Engineer: The target is a HigB family toxin from a Cytophagales type II toxin-antitoxin system: MKRIISKKTLIDFANKHASSKQVLELWYDDVKSAKWINFNDIIYDYPSADVLNNHRVCFNIGGNKFRLIATINFRFSTVRINFIGTHAEYDKIKNASTIEKY

The starting binder is this nanobody: QVQLVESGGGLAQAGGSLRLSCAASGRTDSISVYAWFRQPPGKEREFVAAGFWSDGSTYYADSVKGRFTISRDNAKNTVYLQMNSLKPEDTAVYYCAAGNSDRIRDPRKYKYWGQGTQVTVSS

Co-folded model of the target and the binder:
């Protein structure tokens, strides 16, 4: 993907959750190099991910430790991070398709 | 550090069954994904099956879905591959792998590998 908005969101979360740093760096690099044209390509690469409404995907990061919600624009090859948190923080979300929380 | 040791390979007839084992030792609490890969003669290593530590979810290559089952015994730190309805095309060296990447189908994303066990299926 051409653009991930934003790497700073991941860095800030990793500073608060040191165990997430390595797995988020792996995720960022993998997504940056990915050539996804549809959600099926994403689920092929990340079979544990869930497609949500509003062009969003929930990624399981580090197995089941962290959840990352991103909005995917295939036309512009852009990934926008809407949420990142622990599994417990994700379970408290009322609506994963509309959340804006880093 | 994690060490993986496969066992249970051998010769089988088409339509038969084998069960592979992968004993894990070391810092296994740092592992989030276990997988089986295979390398058929003259081909590149290919994904067979994977399981996540945390929720027990499992994923399979289309070529083995419905015939193979990955499972885990937490008490023994052992991962299994039950292979049923074997075909000559299943002939390969089977490798156990472990890592932390959620890109479970990519062999380059696994840090730890076993030595491999040969499976040969005759027609």
């Amino acid at each position: 993907m051409k653009r991930i908005i934003s790497k700073k969101t991941l860095i800030d979360f990793a500073n608060k959750h040191a165990s997430s740093k390595q797995v988020l760096e792996l995720w960022y690099d993998d997504v940056k190099s990915a050539k996804w044209i549809n959600f099926n390509d994403i689920i092929y690469d990340y079979p544990s991910a869930d497609v949500l409404n509003n062009h969003r995907v929930c990624f399981n990061i580090g197995g089941n430790k962290f959840r990352l919600i991103a909005t995917i624009n295939f036309r512009f090859s852009t990934v926008r991070i809407n949420f990142i948190g622990t599994h417990a923080e994700y379970d408290k979300i009322k609506n994963a398709s509309t959340i804006e929380k880093y | 550090q994690v060490q993986l040791v496969e066992s249970g390979g051998g010769l089988a007839q088409a339509g038969g069954s084998l069960r592979l084992s992968c004993a894990a030792s070391g810092r296994t609490d740092s592992i989030s994904v276990y997988a089986w890969f295979r390398q058929p003669p003259g081909k590149e290593r290919e994904f067979v099956a994977a399981g996540f530590w945390s929720d027990g979810s499992t994923y399979y290559a289309d070529s083995v879905k419905g015939r193979f089952t990955i499972s885990r015994d937490n008490a023994k730190n052992t991962v299994y591959l039950q292979m049923n309805s074997l075909k000559p095309e299943d002939t390969a060296v089977y490798y156990c792998a472990a890592g932390n990447s959620d890109r479970i189908r990519d062999p380059r994303k696994y840090k730890y590998w076993g030595q491999g066990t040969q499976v040969t299926v005759s027609s």

Where do they meet?

Analyst: The site spans a helical face of the target from Gln22 to Ser33, the stretch from Tyr44 to Ser48, and a strand and loop from Asn60 to Asn64. The binder's CDR3 reaches all three, while CDR2 lies by target Pro47, Ser48 and the loop. Numbering is sequential along each chain, with no antibody scheme. Every structure and binding effect here is a model's prediction, not a measurement.

Engineer: What does S101M+D102E+K109S do to the starting design?

Analyst: Its predicted effect is negative. Beforehand, binder Asp102 hydrogen-bonds to the backbone of target Gly62 and Gly63, and binder Lys109 forms a salt bridge with target Asp30. The mutant cannot be placed reliably, so loss of that bridge is only a possible cause.

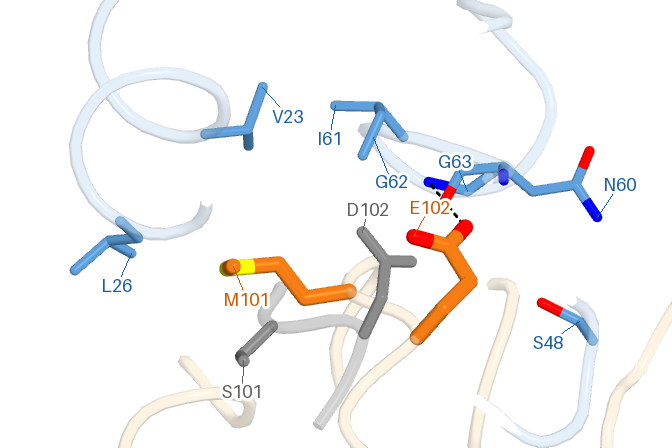
S101M and D102E near target Leu26, Ser48 and Gly63, with old side chains gray, new ones orange and target residues blue. Dashes in these pictures mark polar contacts in a single prediction; the discussion ignores those that don't recur across predictions.

Engineer: And N100I+S101M+D102E?

Analyst: The predicted effect is positive, making this the incumbent, the best design so far and the base for further edits. Binder Asn100 and Ser101 only graze the target, whereas Ile100 rests on target Gln22 and Leu26, and Met101 on target Leu26, Trp27, Asp30 and Tyr46. Binder Glu102 keeps the loop hydrogen bonds, and binder Arg103 adds a salt bridge to target Asp30. Covering the helix with hydrophobic side chains plausibly helps, though no edit is isolated.

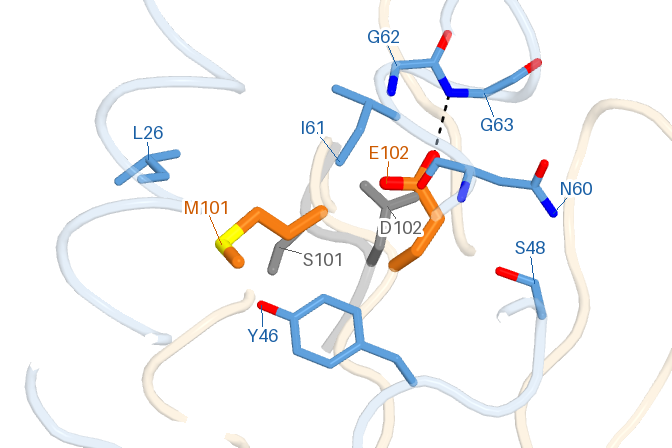
S101M and D102E with target Leu26, Tyr46, Gly62 and Gly63.

Engineer: What about R103G+R105K?

Analyst: That has a large negative predicted effect. The incumbent's Arg103 pairs with target Asp30 and Asp45 and lies against Tyr46, while its Arg105 contacts target Tyr44 and bonds to that residue's backbone. The mutant has no dependable pose. Glycine removes a side chain and lysine offers fewer hydrogen-bond donors, so either could contribute.

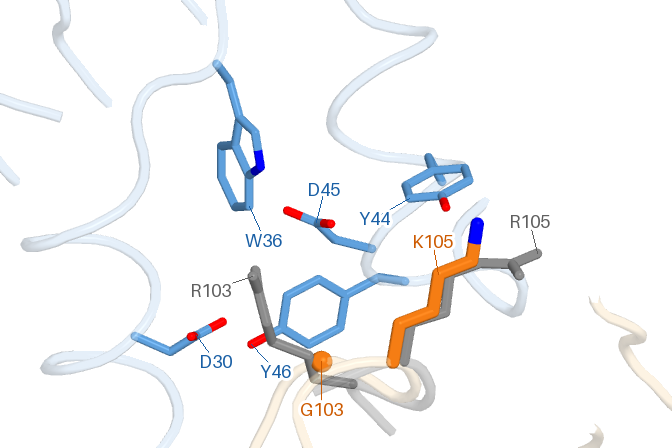
R103G and R105K laid onto the earlier pose, beside target Asp30, Tyr44 and Asp45.

Engineer: How does F52R fare, in CDR2?

Analyst: It comes out positive in the prediction and is carried forward. Binder Phe52 touches target Pro47 and Ser48, and arginine keeps only Ser48. Binder Ser54 now leans on target Asn64, and binder Glu102 trades its contacts with target Ile61, Gly62 and Gly63 for a hydrogen bond to Ser48. A long polar side chain may suit this polar corner better than a ring.

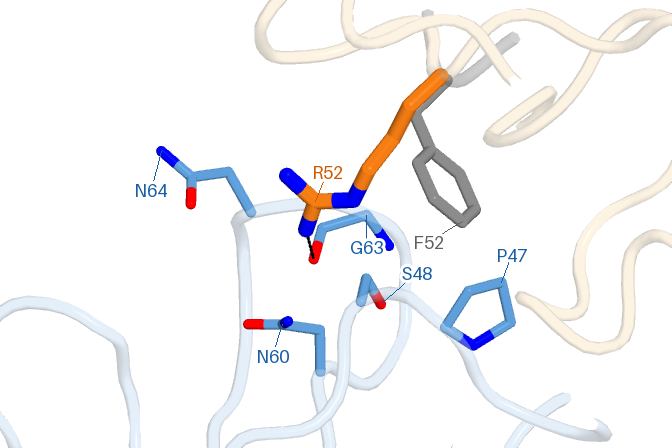
F52R among target Pro47, Ser48, Gly63 and Asn64.

Engineer: What happens with G99S+I104V?

Analyst: The predicted effect is positive, and both edits join the incumbent. Binder Val104 stays on target Pro47, as isoleucine does, and adds a backbone-to-backbone hydrogen bond with target Asp45. Binder Ser32 gains a bond to the backbone of target Gly63. Binder position 99 has no stable contact either way. Together the edits may let CDR3 settle closer.

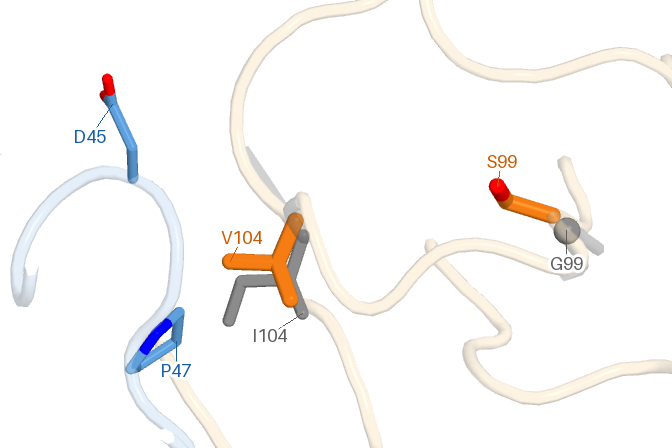
G99S and I104V, with target Asp45 and Pro47.

Engineer: And R52P?

Analyst: Strongly negative, by the prediction. In the current incumbent, Arg52 lies against target Ser48 and also hydrogen-bonds to target Asn64 and the Gly63 backbone. Proline keeps none of this, and binder Glu102 switches from target Ser48 to Gly63. Proline's short reach and lack of a donor likely matter, and it may also distort CDR2.

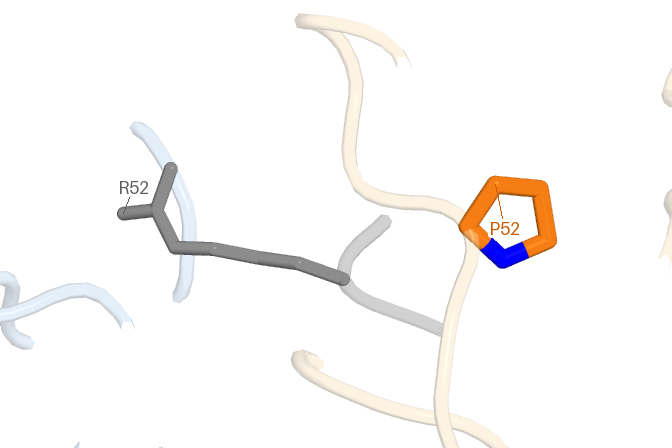
R52P with the old binder laid onto the new pose and no target residue near enough to draw.

Engineer: What does S32L do in CDR1?

Analyst: The predicted effect is large and negative. Binder Leu32 presses against target Gly62 and Gly63 but loses serine's backbone hydrogen bond. Binder Glu102 picks up a bond to that Gly63, and binder Ile100 leaves target Val23. Exposed backbone seems to prefer a small polar partner to hydrophobic bulk.

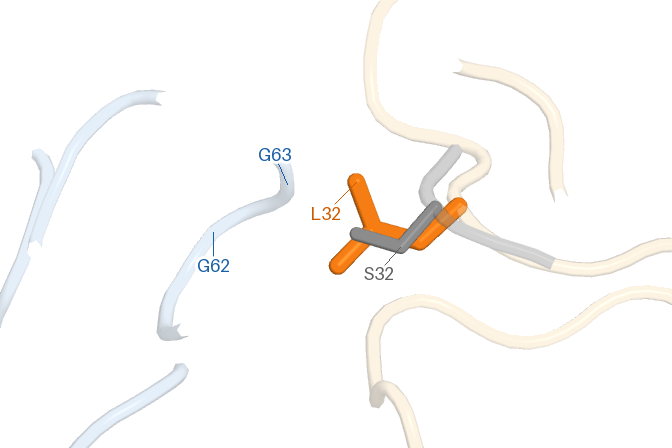
S32L beside target Gly62 and Gly63.

Engineer: Suppose two starting residues return, with M101S+E102D?

Analyst: The prediction is strongly negative. Binder Met101 covers target Leu26 and Asp30, and binder Glu102 reaches target Ser48 and Asn60. Both replacements are shorter and may fall short of those partners, but the mutant's placement is too uncertain to tell.

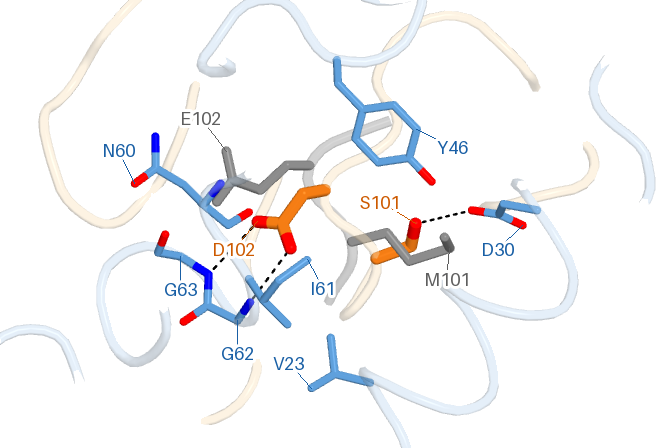
M101S and E102D near target Asp30, Tyr46 and Asn60.

Engineer: How about S32D+S54R?

Analyst: This pair has a large negative predicted effect. In the incumbent, Ser32 bonds to the backbone of target Gly63 and Ser54 only brushes target Asn64. The mutant gives no trustworthy pose. Placing charges against this loop may be costly, though neither edit can be singled out.

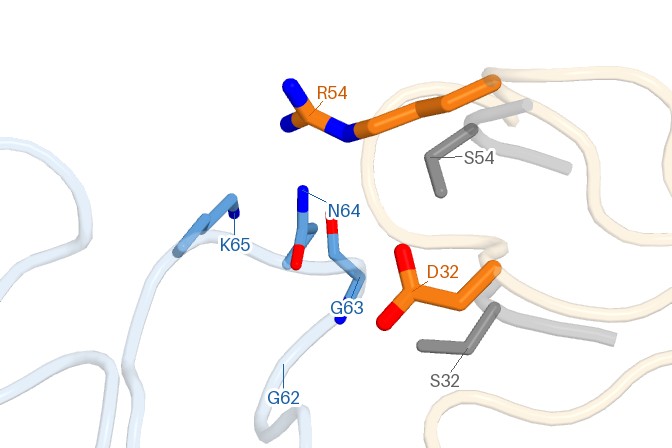
S32D and S54R along target Gly62 to Lys65.

Engineer: And R52F+M101S+K109P?

Analyst: Its predicted effect is negative. Binder Phe52 contacts target Pro47 and Ser48 without arginine's hydrogen bonds. Binder Ser101 merely skims the helix, and binder Pro109 gives up the salt bridge to target Asp30. Each edit removes an interaction, so the cost may be shared.

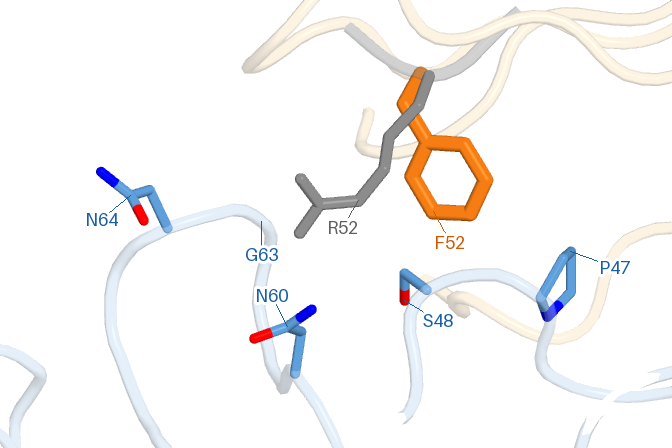
R52F with target Pro47, Ser48 and Asn64.

Engineer: What comes of S54N+Y59W+I100T?

Analyst: A negative predicted effect. Binder Asn54 makes fuller contact with target Asn64, and binder Trp59 sits on target Pro47 as tyrosine does. However, binder Thr100 hardly reaches the target Gln22, Val23 and Leu26 patch that isoleucine covers, and binder Arg52 comes off target Ser48. Lost hydrophobic contact is a reasonable but unisolated explanation.

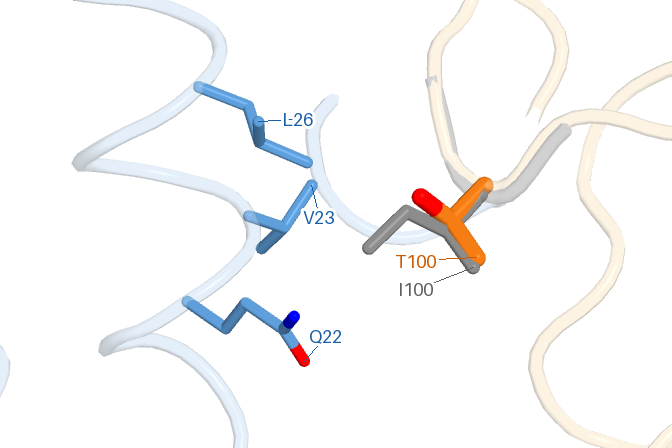
I100T facing target Gln22, Val23 and Leu26.

Engineer: What about R52Y+S54L+R105F?

Analyst: The effect is predicted to be negative. Binder Tyr52 still touches target Ser48 and binder Phe105 still touches target Tyr44, but the arginines' hydrogen bonds vanish, as does the one from binder Val104 to target Asp45. Binder Leu54 adds contact with target Gly63 and Asn64, apparently too little to compensate.

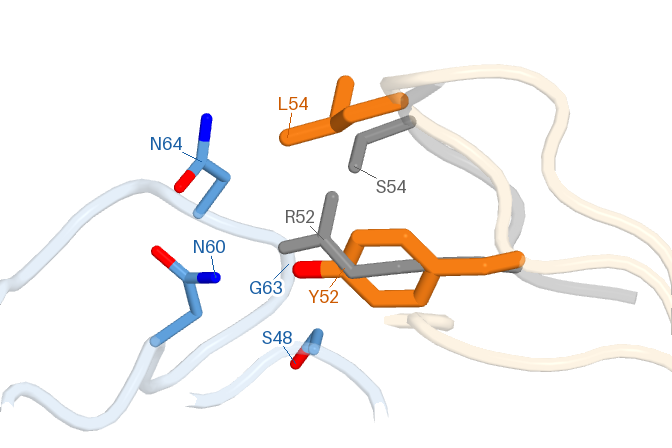
R52Y and S54L near target Ser48, Gly63 and Asn64.

Engineer: And R52K+R105F+K111S?

Analyst: Here the predicted effect is strongly negative. Binder Lys52 bonds to target Ser48 instead of Gly63 and Asn64. Binder Phe105 loses the bond to target Tyr44, binder Val104 loses its bond to target Asp45, and binder Ser111 drops a faint contact with target Gln22. Charge alone may not replace arginine at position 52, but the other edits cloud that reading.

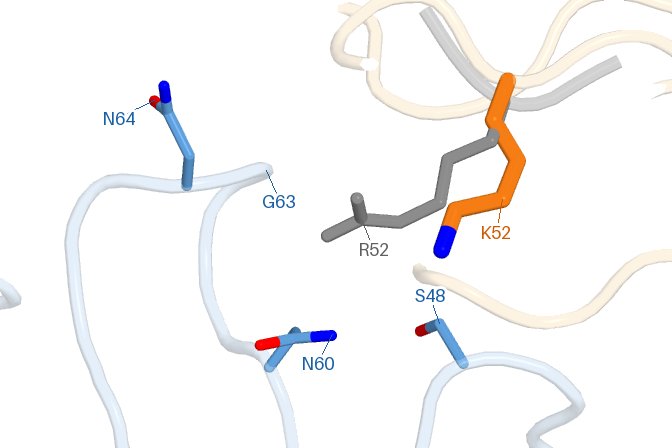
R52K beside target Ser48, Asn60, Gly63 and Asn64.

Engineer: How does S32I do?

Analyst: Negative, according to the prediction. Like leucine, binder Ile32 lies on target Gly62 and Gly63 without the hydrogen bond, and binder Ile100 loses target Val23. That supports a role for serine's hydroxyl, although the contacts don't explain why isoleucine costs less than leucine.

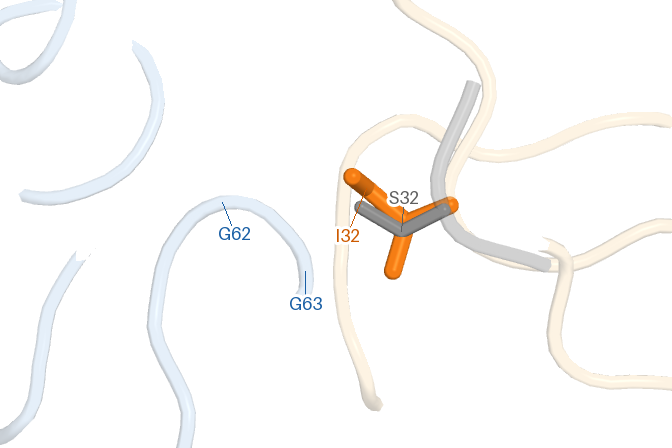
S32I next to target Gly62 and Gly63.

Engineer: What about W53R+K111Q?

Analyst: The predicted effect is positive, and this mutant becomes the incumbent. Binder position 53 has no lasting target contact with either side chain, and binder position 111 only exchanges a light touch on target Gln22 for one on Leu26. The contacts don't account for the gain.

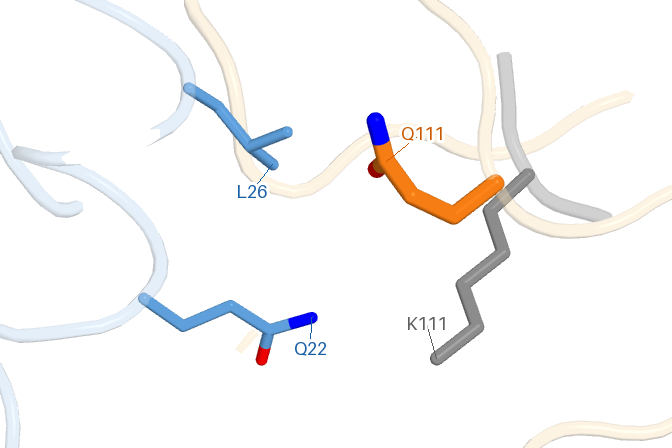
K111Q near target Gln22 and Leu26.

Engineer: And S32P+E102F?

Analyst: That mutant's predicted effect is large and negative. The incumbent's Ser32 and Glu102 hydrogen-bond to target Gly63 and Ser48, respectively. Neither new side chain can do so, which may be why no reliable pose emerges.

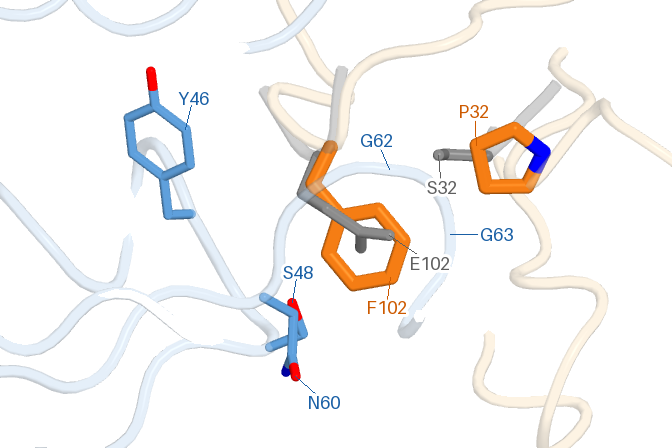
S32P and E102F with target Ser48, Asn60 and Gly63.

Engineer: Which design is best overall?

Analyst: The one carrying F52R+W53R+G99S+N100I+S101M+D102E+I104V+K111Q. It is predicted to be far better than the start, with a confidently modelled interface: QVQLVESGGGLAQAGGSLRLSCAASGRTDSISVYAWFRQPPGKEREFVAAGRRSDGSTYYADSVKGRFTISRDNAKNTVYLQMNSLKPEDTAVYYCAASIMERVRDPRKYQYWGQGTQVTVSS

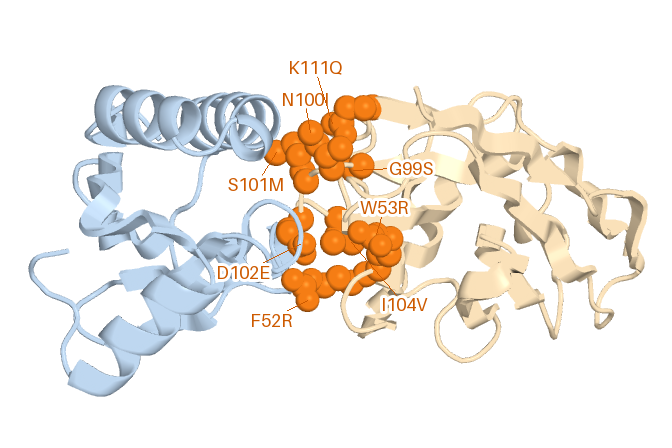
The whole final complex, with the target pale blue, the binder pale orange and side chains that differ from the start as orange spheres.

Engineer: So what does this target want from a binder?

Analyst: The predictions favor a CDR3 that combines hydrophobic cover with positive charge. Binder Ile100 and Met101 cover the helix around target Leu26, binder Arg103 pairs with target Asp30 and Asp45, and binder Lys109 also pairs with that Asp30. Binder Val104 and Tyr59 rest on target Pro47.

They also favor hydrogen bonds, many to the target's backbone: a small hydroxyl at binder 32 for Gly63, arginine at binder 52 for Gly63 and Asn64, glutamate at binder 102 for Ser48, and arginine at binder 105 for Tyr44.

Single edits argue against hydrophobic bulk at binder 32 and against proline or phenylalanine at 52. Combined edits suggest, less directly, that a design should avoid shortening binder residues 100 to 103, removing the charge at 109, or trading a hydrogen-bonding arginine for an aromatic ring that merely keeps contact.